User: The target is the XisI protein from an unclassified Alkalinema.

Target sequence: MERLEQYRDIITALLAEYAGGEVVQADSEIQTIYDRDRDHYQLVSLGWQGNRRFYSVLMNLDIKNGKVWIQRNETDRLTAQALVERGVRKEDIVLGLQPEYARADTGYSIA

Starting minibinder sequence: SEEAEKLRKQIIEAFKQGENKQVERIIKLLIQLAKIDPDFLDEAIELAKEVIKEKDYDESKEWRNLLQFILYLKARYQ

Modelled complex:
Amino acid sequence: MERLEQYRDIITALLAEYAGGEVVQADSEIQTIYDRDRDHYQLVSLGWQGNRRFYSVLMNLDIKNGKVWIQRNETDRLTAQALVERGVRKEDIVLGLQPEYARADTGYSIA
Amino acid sequence: SEEAEKLRKQIIEAFKQGENKQVERIIKLLIQLAKIDPDFLDEAIELAKEVIKEKDYDESKEWRNLLQFILYLKARYQ
């Protein structure tokens, strides 16, 4: 499973980089949350805006059957392109946000 | 071409309606159009942004996903 471990390293490094690049207000924070046992990886923004509580999962990546699934992306980043640039094969990326009928036309895997 | 013009008109009409049920129609039309007139994808991006602007965050979710789809099509065909 050398490739699987490589993908885990790529995902965690990418999310850590994204976390460092986010603008953080005084009453907010960015968290990276990694579950390497079940292959769930998240970038989360949370905090206070005055008296209003906010909590948002900005990005959720999974590894499922050896492929990286982009399940949520509330950033302006094209995460699939970033994954390819770091060594994830295009056939191992699924745009999980997109309906199945649209996935093939982006050049990534359907599932 | 005449085919591209026809697809453009249908896509613009669907964006103007701005109803979530139009998202699937827009995707299918954009898949066809991107292959023959990919330059329209720049306009499609702006049309999607206009729909997103008119909606609450929760209501705009499908349209924000559509915007990302259009950006990936643009990266592929341009």
């Amino acid at each position: 499973m050398e490739r699987l471990e490589q993908y885990r390293d790529i995902i965690t490094a990418l999310l850590a980089e994204y976390a460092g690049g986010e603008v953080v207000q005084a009453d907010s924070e960015i968290q990276t949350i990694y579950d390497r046992d079940r292959d769930h990886y998240q970038l989360v923004s949370l905090g206070w805006q005055g008296n209003r509580r906010f909590y948002s999962v900005l990005m959720n990546l999974d590894i499922k059957n050896g492929k990286v699934w982009i399940q949520r992306n509330e950033t302006d980043r094209l995460t699939a392109q970033a994954l390819v640039e770091r060594g994830v094969r295009k056939e191992d990326i699924v745009l999980g946000l997109q309906p199945e009928y649209a996935r093939a036309d982006t050049g990534y895997s359907i599932a | 071409s005449e085919e591209a013009e026809k697809l453009r008109k249908q896509i613009i009409e669907a964006f103007k309606q701005g109803e979530n049920k139009q998202v699937e129609r827009i995707i299918k039309l954009l898949i066809q159009l991107a292959k023959i007139d990919p330059d329209f994808l720049d306009e499609a991006i702006e049309l999607a942004k206009e729909v997103i602007k008119e909606k609450d965050y929760d209501e705009s979710k499908e349209w924000r996903n559509l915007l990302q789809f259009i950006l990936y099509l643009k990266a592929r065909y341009q």

All structures and binding changes here are computed predictions, not measurements.

How does Ala75→Trp alter the way the binder recognises the target?

Model: Predicted recognition worsens sharply. Ala75, on binder helix 4, only grazes the target's Gln81, and with tryptophan there is no reliable bound arrangement. The large ring probably has too little room at this edge.

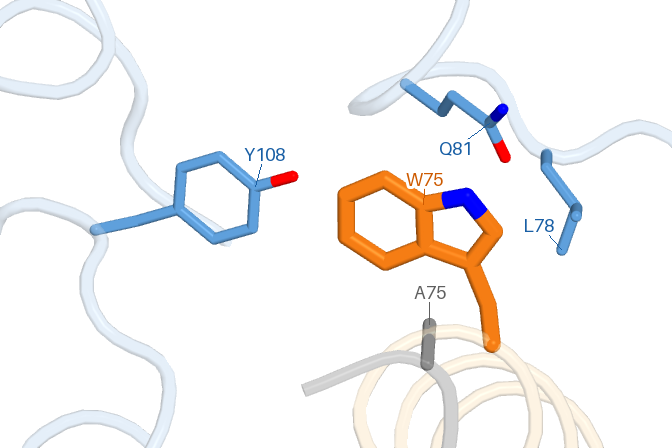
Ala75→Trp near target Leu78, Gln81 and Tyr108, with the old side chain gray, the new one orange and target residues blue. These views use one predicted model apiece and draw its polar contacts as dashes; the description keeps to bonds found in a majority of the models.

User: Is binding worse or better with Arg76→Ser?

Model: Neither; predicted binding is about the same. Arg76 on helix 4 rests against target Asp105 and hydrogen-bonds to its backbone, whereas serine only brushes Asp105 and Thr106. Binder Asn65 also loses contact with target Leu97. The arginine seems to bring little net benefit, but the starting design remains the baseline.

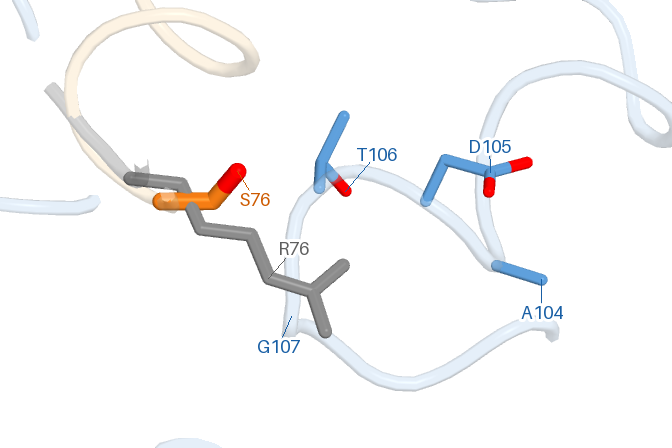
Arg76→Ser beside target Ala104, Asp105, Thr106 and Gly107.

User: Before I put Ile27→Arg on the order sheet, does it hurt binding?

Model: No, it is predicted to help greatly, and this mutant becomes the baseline. Ile27 on helix 2 touches just Tyr101 of the target. Arginine keeps that contact, extends to Pro99 and Ala102, and hydrogen-bonds to Gln98. Binder Glu24 gains a hydrogen bond to target Tyr101, and binder Ile31 settles against Tyr101 and Ala102. A long side chain with a polar tip appears to suit this partly polar patch.

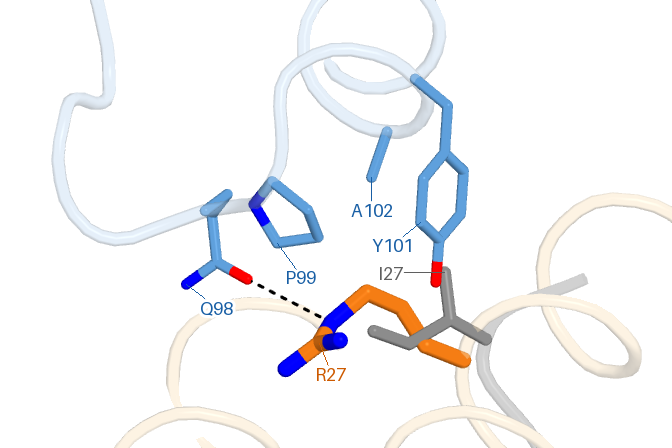
Ile27→Arg with target Gln98, Pro99, Tyr101 and Ala102.

User: Does Phe69→Ile damage the interface?

Model: Yes, binding is expected to suffer badly. Phe69 on helix 4 lies against target Gln98, Ala102 and Thr106. Isoleucine no longer reaches Thr106, and binder Gln68 loses its hydrogen bond to the backbone of target Arg77. The shorter, branched side chain probably fills this space less well.

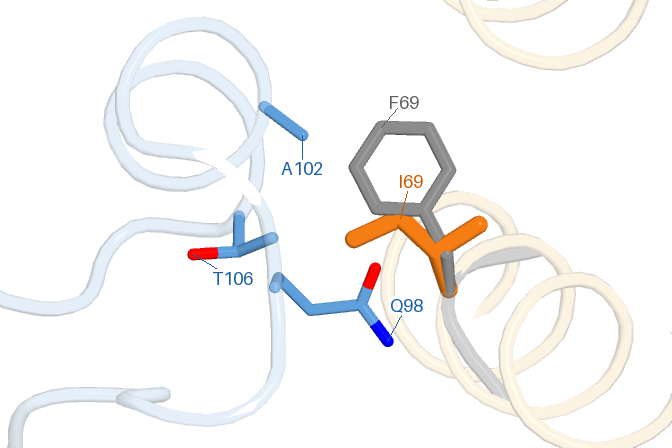
Phe69→Ile with target Gln98, Ala102 and Thr106.

User: Should I prioritize Lys21→Glu when choosing which binders to make?

Model: There is no particular reason to, as predicted binding hardly moves. Neither residue at this helix 2 position makes a lasting target contact, which may be why reversing the charge matters so little. The baseline keeps lysine.

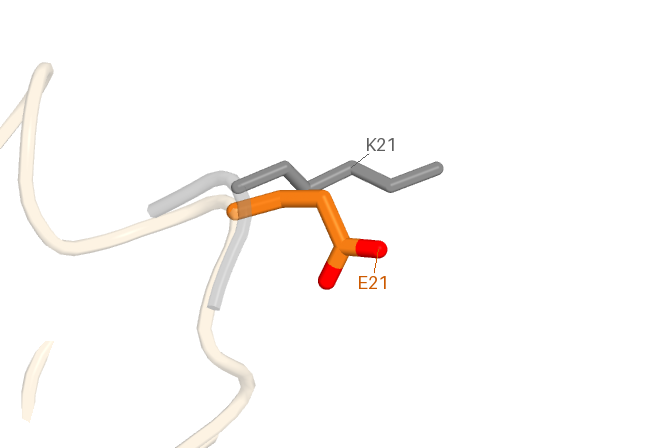
Lys21→Glu, with no target residue close enough to draw.

User: Does a mutant with Arg27→Glu, Arg64→Tyr and Leu73→Asn bind more tightly or more loosely than the baseline?

Model: Far more loosely, by prediction, with no dependable placement on the target. In the baseline, Arg27 hydrogen-bonds to target Gln98, while on helix 4 Arg64 forms a salt bridge with target Glu74 and Leu73 touches target Asp105. All three sites change together, so this mutant cannot apportion the blame.

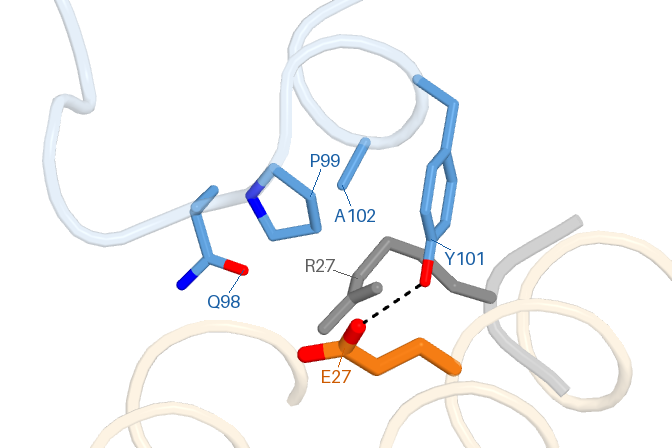
Arg27→Glu near target Gln98, Pro99, Tyr101 and Ala102.

User: How does Leu73→Asn alone alter recognition?

Model: Modelled recognition becomes much worse. Leucine leans on target Asp105, and with asparagine no convincing complex emerges. Asparagine's poor fit to helices may contribute. This substitution could account for the triple mutant's loss, though that does not clear the other two.

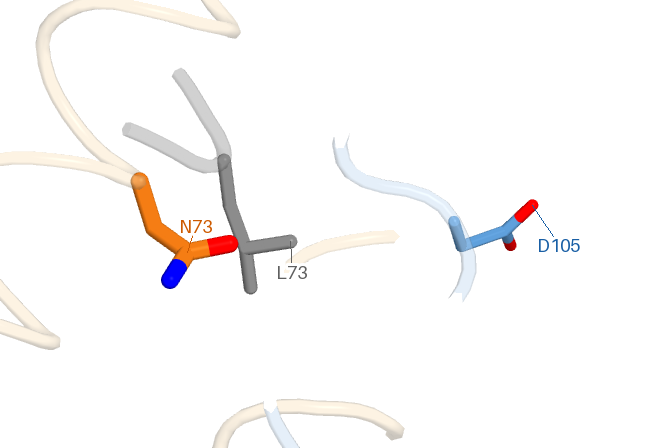
Leu73→Asn beside target Asp105.

User: Is binding worse or better with Tyr77→Lys?

Model: Neither; computed binding is about level, and the baseline stands. Tyr77 on helix 4 skims target Asp105, while lysine finds no steady partner. Binder Lys35 also loses its salt bridge to Asp105, suggesting that neither contact is essential.

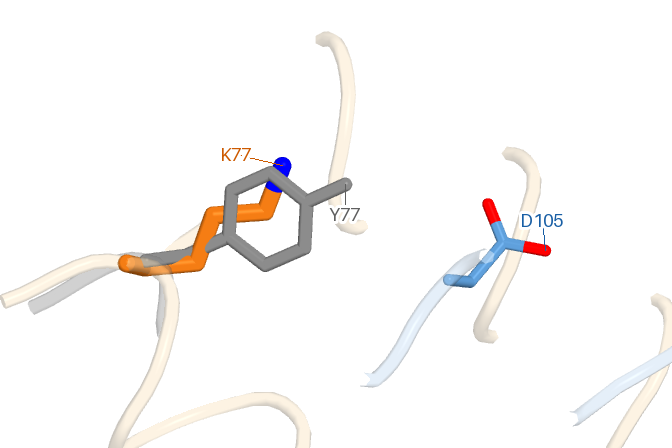
Tyr77→Lys beside target Asp105.

User: Before I order Arg76→Asn, does it hurt binding?

Model: No, it helps in the prediction, and Asn76 joins the baseline. Arginine spreads over target Asp105, Thr106 and Gly107 and hydrogen-bonds to the backbones of Ala104 and Asp105. Asparagine retains the Asp105 bond and the Thr106 contact, while binder Lys35 loses its salt bridge. Lost contacts do not explain a gain, but a compact amide may secure the backbone bond, which serine misses, with less flexibility to give up than arginine.

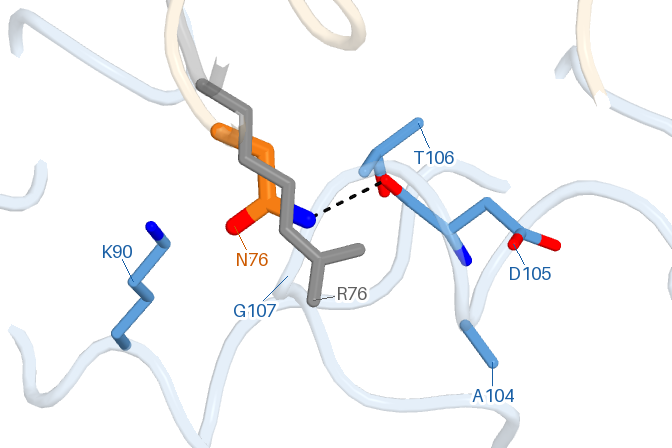
Arg76→Asn with target Lys90 and Ala104 through Gly107.

User: Do Asn65→Phe, Gln68→Tyr and Phe69→Met together damage the interface?

Model: Yes, predicted binding suffers severely, and the binder's position becomes uncertain. All three sit on helix 4. Asn65 normally hydrogen-bonds to target Gln98 and the Leu97 backbone, and Gln68 to target Asn73 and the Thr75 and Arg77 backbones. Bulky rings probably disrupt this polar network, though their effect cannot be separated from losing the Phe69 ring.

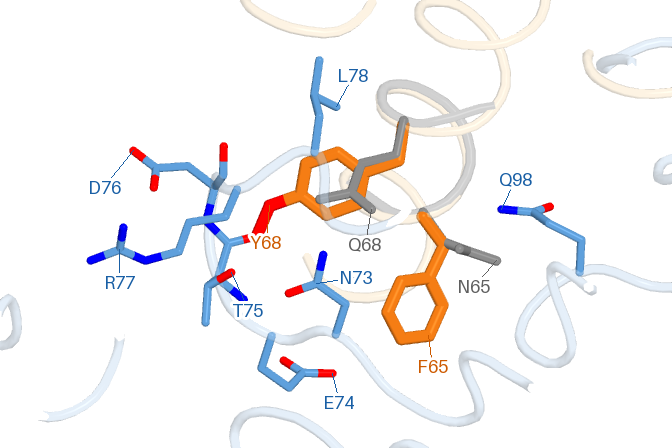
Gln68→Tyr and Asn65→Phe near target Asn73 through Leu78 and Gln98.

User: Should I prioritize Gln68→Leu?

Model: No, deprioritize it; predicted binding falls. Leucine touches target Asn73 but gives up glutamine's hydrogen bonds and its contact with target Leu78. Binder Tyr72 also loses contact with target Gln81. This target loop seems to want a hydrogen-bonding partner, which a hydrocarbon side chain cannot be.

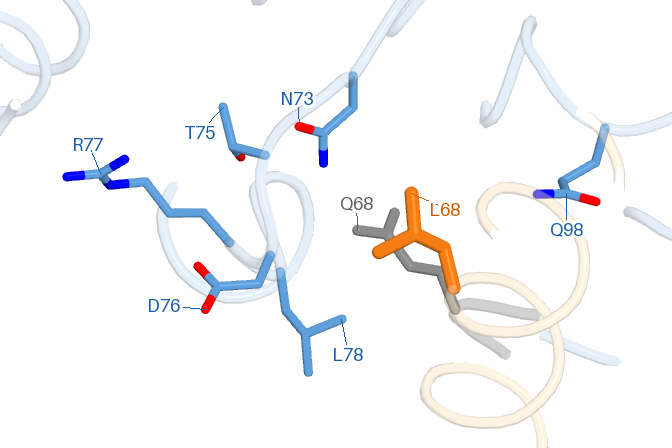
Gln68→Leu with target Asn73, Thr75, Arg77 and Leu78.

User: With Glu24→Trp, Ile31→Lys and Tyr72→Trp, is binding tighter or looser than the baseline's?

Model: Much looser, the model predicts, with no trustworthy bound structure. On helix 2, Glu24 hydrogen-bonds to target Tyr101, and Ile31 covers target Tyr101, Ala102 and Asp105. Tyr72 on helix 4 nestles among target Leu78, Ala80, Gln81, Leu95, Thr106 and Tyr108, hydrogen-bonding to the Thr79 and Ala80 backbones. Extra bulk or a partly buried charge could be responsible, but no substitution is isolated.

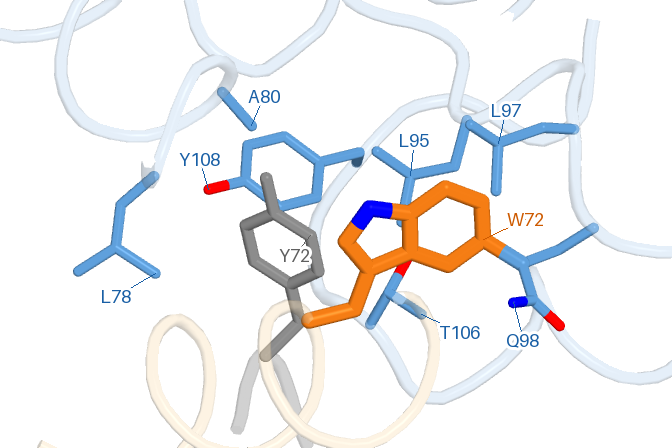
Tyr72→Trp among target Leu78, Ala80, Leu95, Thr106 and Tyr108.

User: How do Arg27→Tyr, Phe69→Tyr and Tyr72→Trp alter recognition?

Model: Recognition is predicted to worsen. Binder Tyr27 keeps arginine's partners, and Tyr69 trades contact with target Thr106 for a hydrogen bond to the Ala102 backbone. Trp72 touches target Thr106 and Tyr108 and bonds to the latter, but loses tyrosine's other contacts, including the backbone bonds. Binder Glu24 and Ile31 also let go of target Tyr101, and binder Arg64 approaches the like-charged target Arg72. Position 72 is a plausible culprit, though unproven.

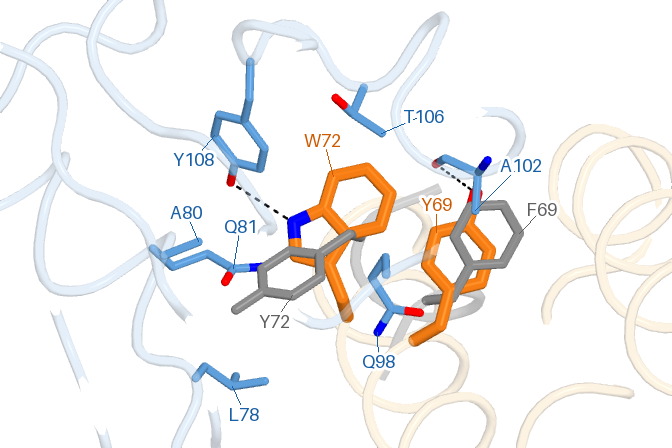
Tyr72→Trp and Phe69→Tyr with target Leu78, Ala80, Gln98, Ala102, Thr106 and Tyr108.

User: Is binding worse or better with Glu24→Tyr?

Model: Worse, as modelled. The new ring lies against target Tyr101 but does not reproduce glutamate's hydrogen bond to it. A carboxylate, being a strong acceptor, probably serves that tyrosine better than ring contact alone.

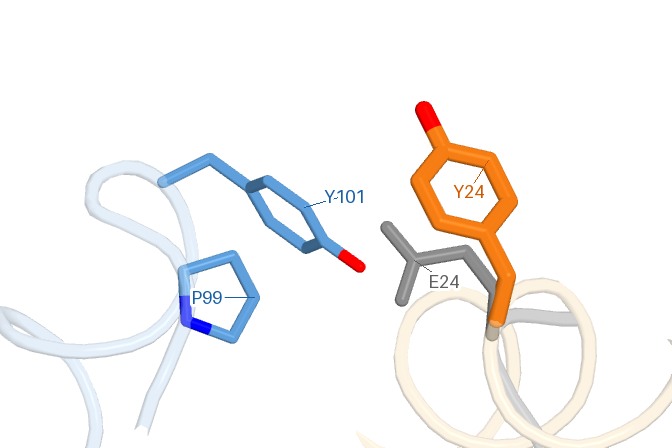
Glu24→Tyr beside target Pro99 and Tyr101.

User: Before Leu73→Ser goes on the order sheet, does it hurt binding?

Model: No, it is predicted to be essentially neutral, and the baseline keeps leucine. Serine scarcely reaches target Asp105, but binder Phe69 now touches that residue, and binder Lys61 meets target Glu74. These gains may compensate. Since a small polar residue is tolerated, asparagine's earlier penalty is unlikely to reflect lost hydrophobicity alone.

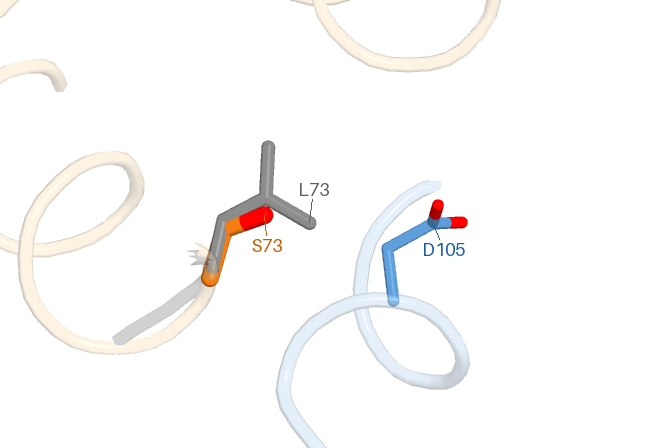
Leu73→Ser beside target Asp105.

User: Does Arg64→Leu damage the interface?

Model: Yes, binding is expected to suffer. The salt bridge to target Glu74 disappears, and leucine makes no sustained contact. Binder Gln68 also loses its hold on target Arg77 and Leu78. Binder Lys61 comes to rest on Glu74, which apparently does not replace the charge pair.

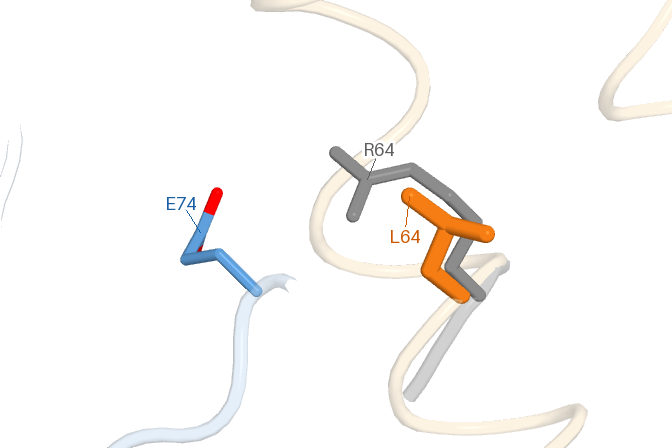
Arg64→Leu beside target Glu74.

User: Should I prioritize Leu71→Trp?

Model: Not especially; computed binding stays about the same, so leucine remains. Either side chain at this helix 4 position sits against target Leu78. There seems to be room for the larger ring, but it finds no new partner.

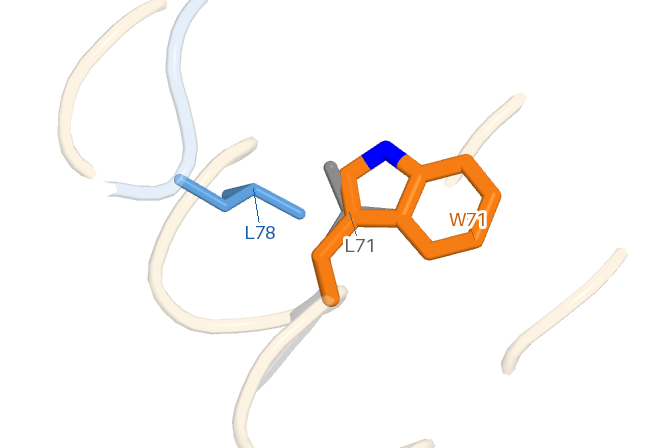
Leu71→Trp beside target Leu78.

User: Does the mutant with Lys16→Arg, Lys21→Glu and Glu24→Asp bind more tightly or more loosely than the baseline?

Model: More tightly, by prediction, and all three enter the baseline. Binder positions 16, on helix 1, and 21 have no stable target contact before or after. Asp24 keeps the hydrogen bond to target Tyr101, adds one through its own backbone and lies against that residue, while binder Arg27 stops packing there. The shorter acid may allow a closer fit. Lys21→Glu was neutral earlier, which also points toward Asp24, but no mutant isolates it.

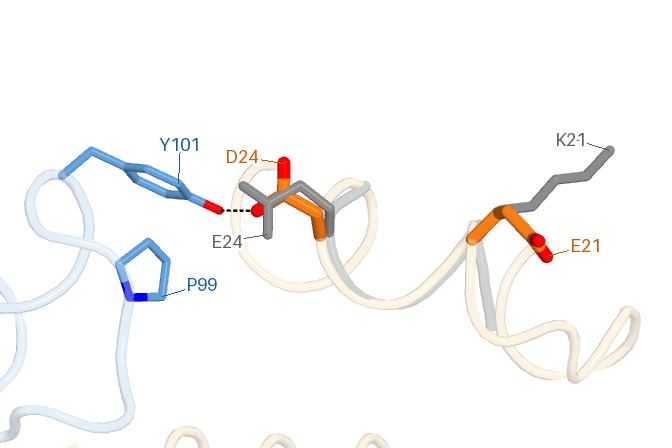
Glu24→Asp and Lys21→Glu, with target Pro99 and Tyr101.

User: How does Asn76→Arg alter recognition?

Model: Predicted recognition worsens, so Asn76 stays. Arginine regains target Gly107 and the bond to the Ala104 backbone, and binder Lys35 recovers its salt bridge with target Asp105. The added contacts do not explain the decline, but it agrees with the earlier preference for asparagine.

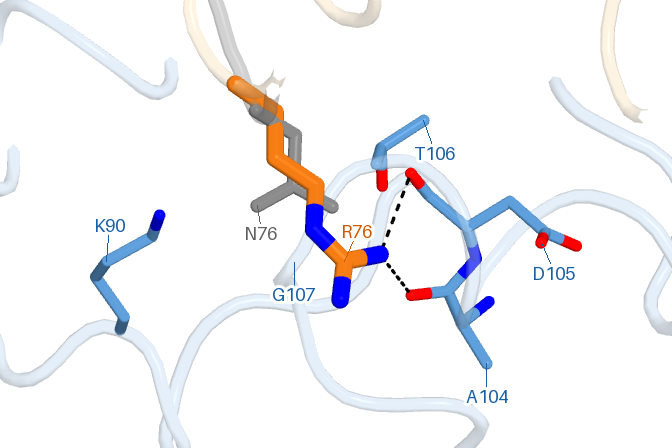
Asn76→Arg with target Lys90 and Ala104 through Gly107.

User: Which design is best overall, and what does this target want from a binder?

Model: The best carries Lys16→Arg, Lys21→Glu, Glu24→Asp, Ile27→Arg and Arg76→Asn. It is predicted to bind far better than the start, with a confidently modelled interface.

Its sequence: SEEAEKLRKQIIEAFRQGENEQVDRIRKLLIQLAKIDPDFLDEAIELAKEVIKEKDYDESKEWRNLLQFILYLKANYQ

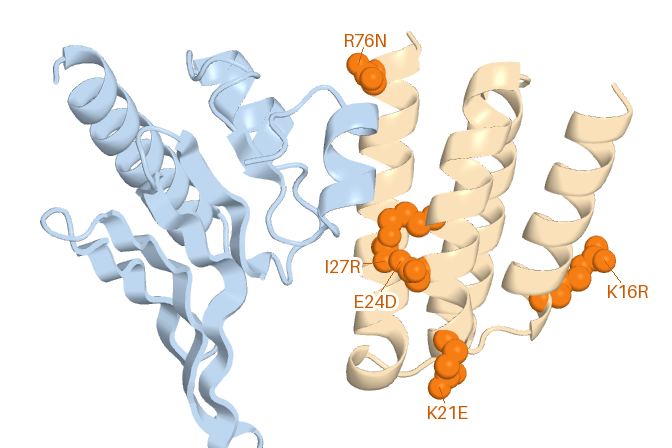
The whole final complex, with the target pale blue, the binder pale orange and side chains that differ from the start as orange spheres.

Binder helices 2 and 4 carry the interface. On helix 2, the predictions favor surrounding target Tyr101. Arg27 brings the largest gain, and in this design it hydrogen-bonds to Tyr101 while lying over target Pro99 and Ala102. An acid is preferred to tyrosine at binder position 24, with Ile31 supplying nonpolar contact nearby.

On helix 4, they favor a positive charge at 64 for target Glu74, a hydrogen-bonding amide at 68 for the target's Asn73 to Arg77 loop, phenylalanine at 69 to reach target Thr106, and a compact amide at 76 for the target's Asp105 backbone. Binder Asn65 and Tyr72 look worth keeping for their hydrogen bonds and, for Tyr72, extensive packing, although they change only in combinations.

The predictions disfavor tryptophan at binder position 75, asparagine at 73, isoleucine at 69 and leucine at 64 or 68. Positions 21, 71 and 77 tolerate the substitutions tried.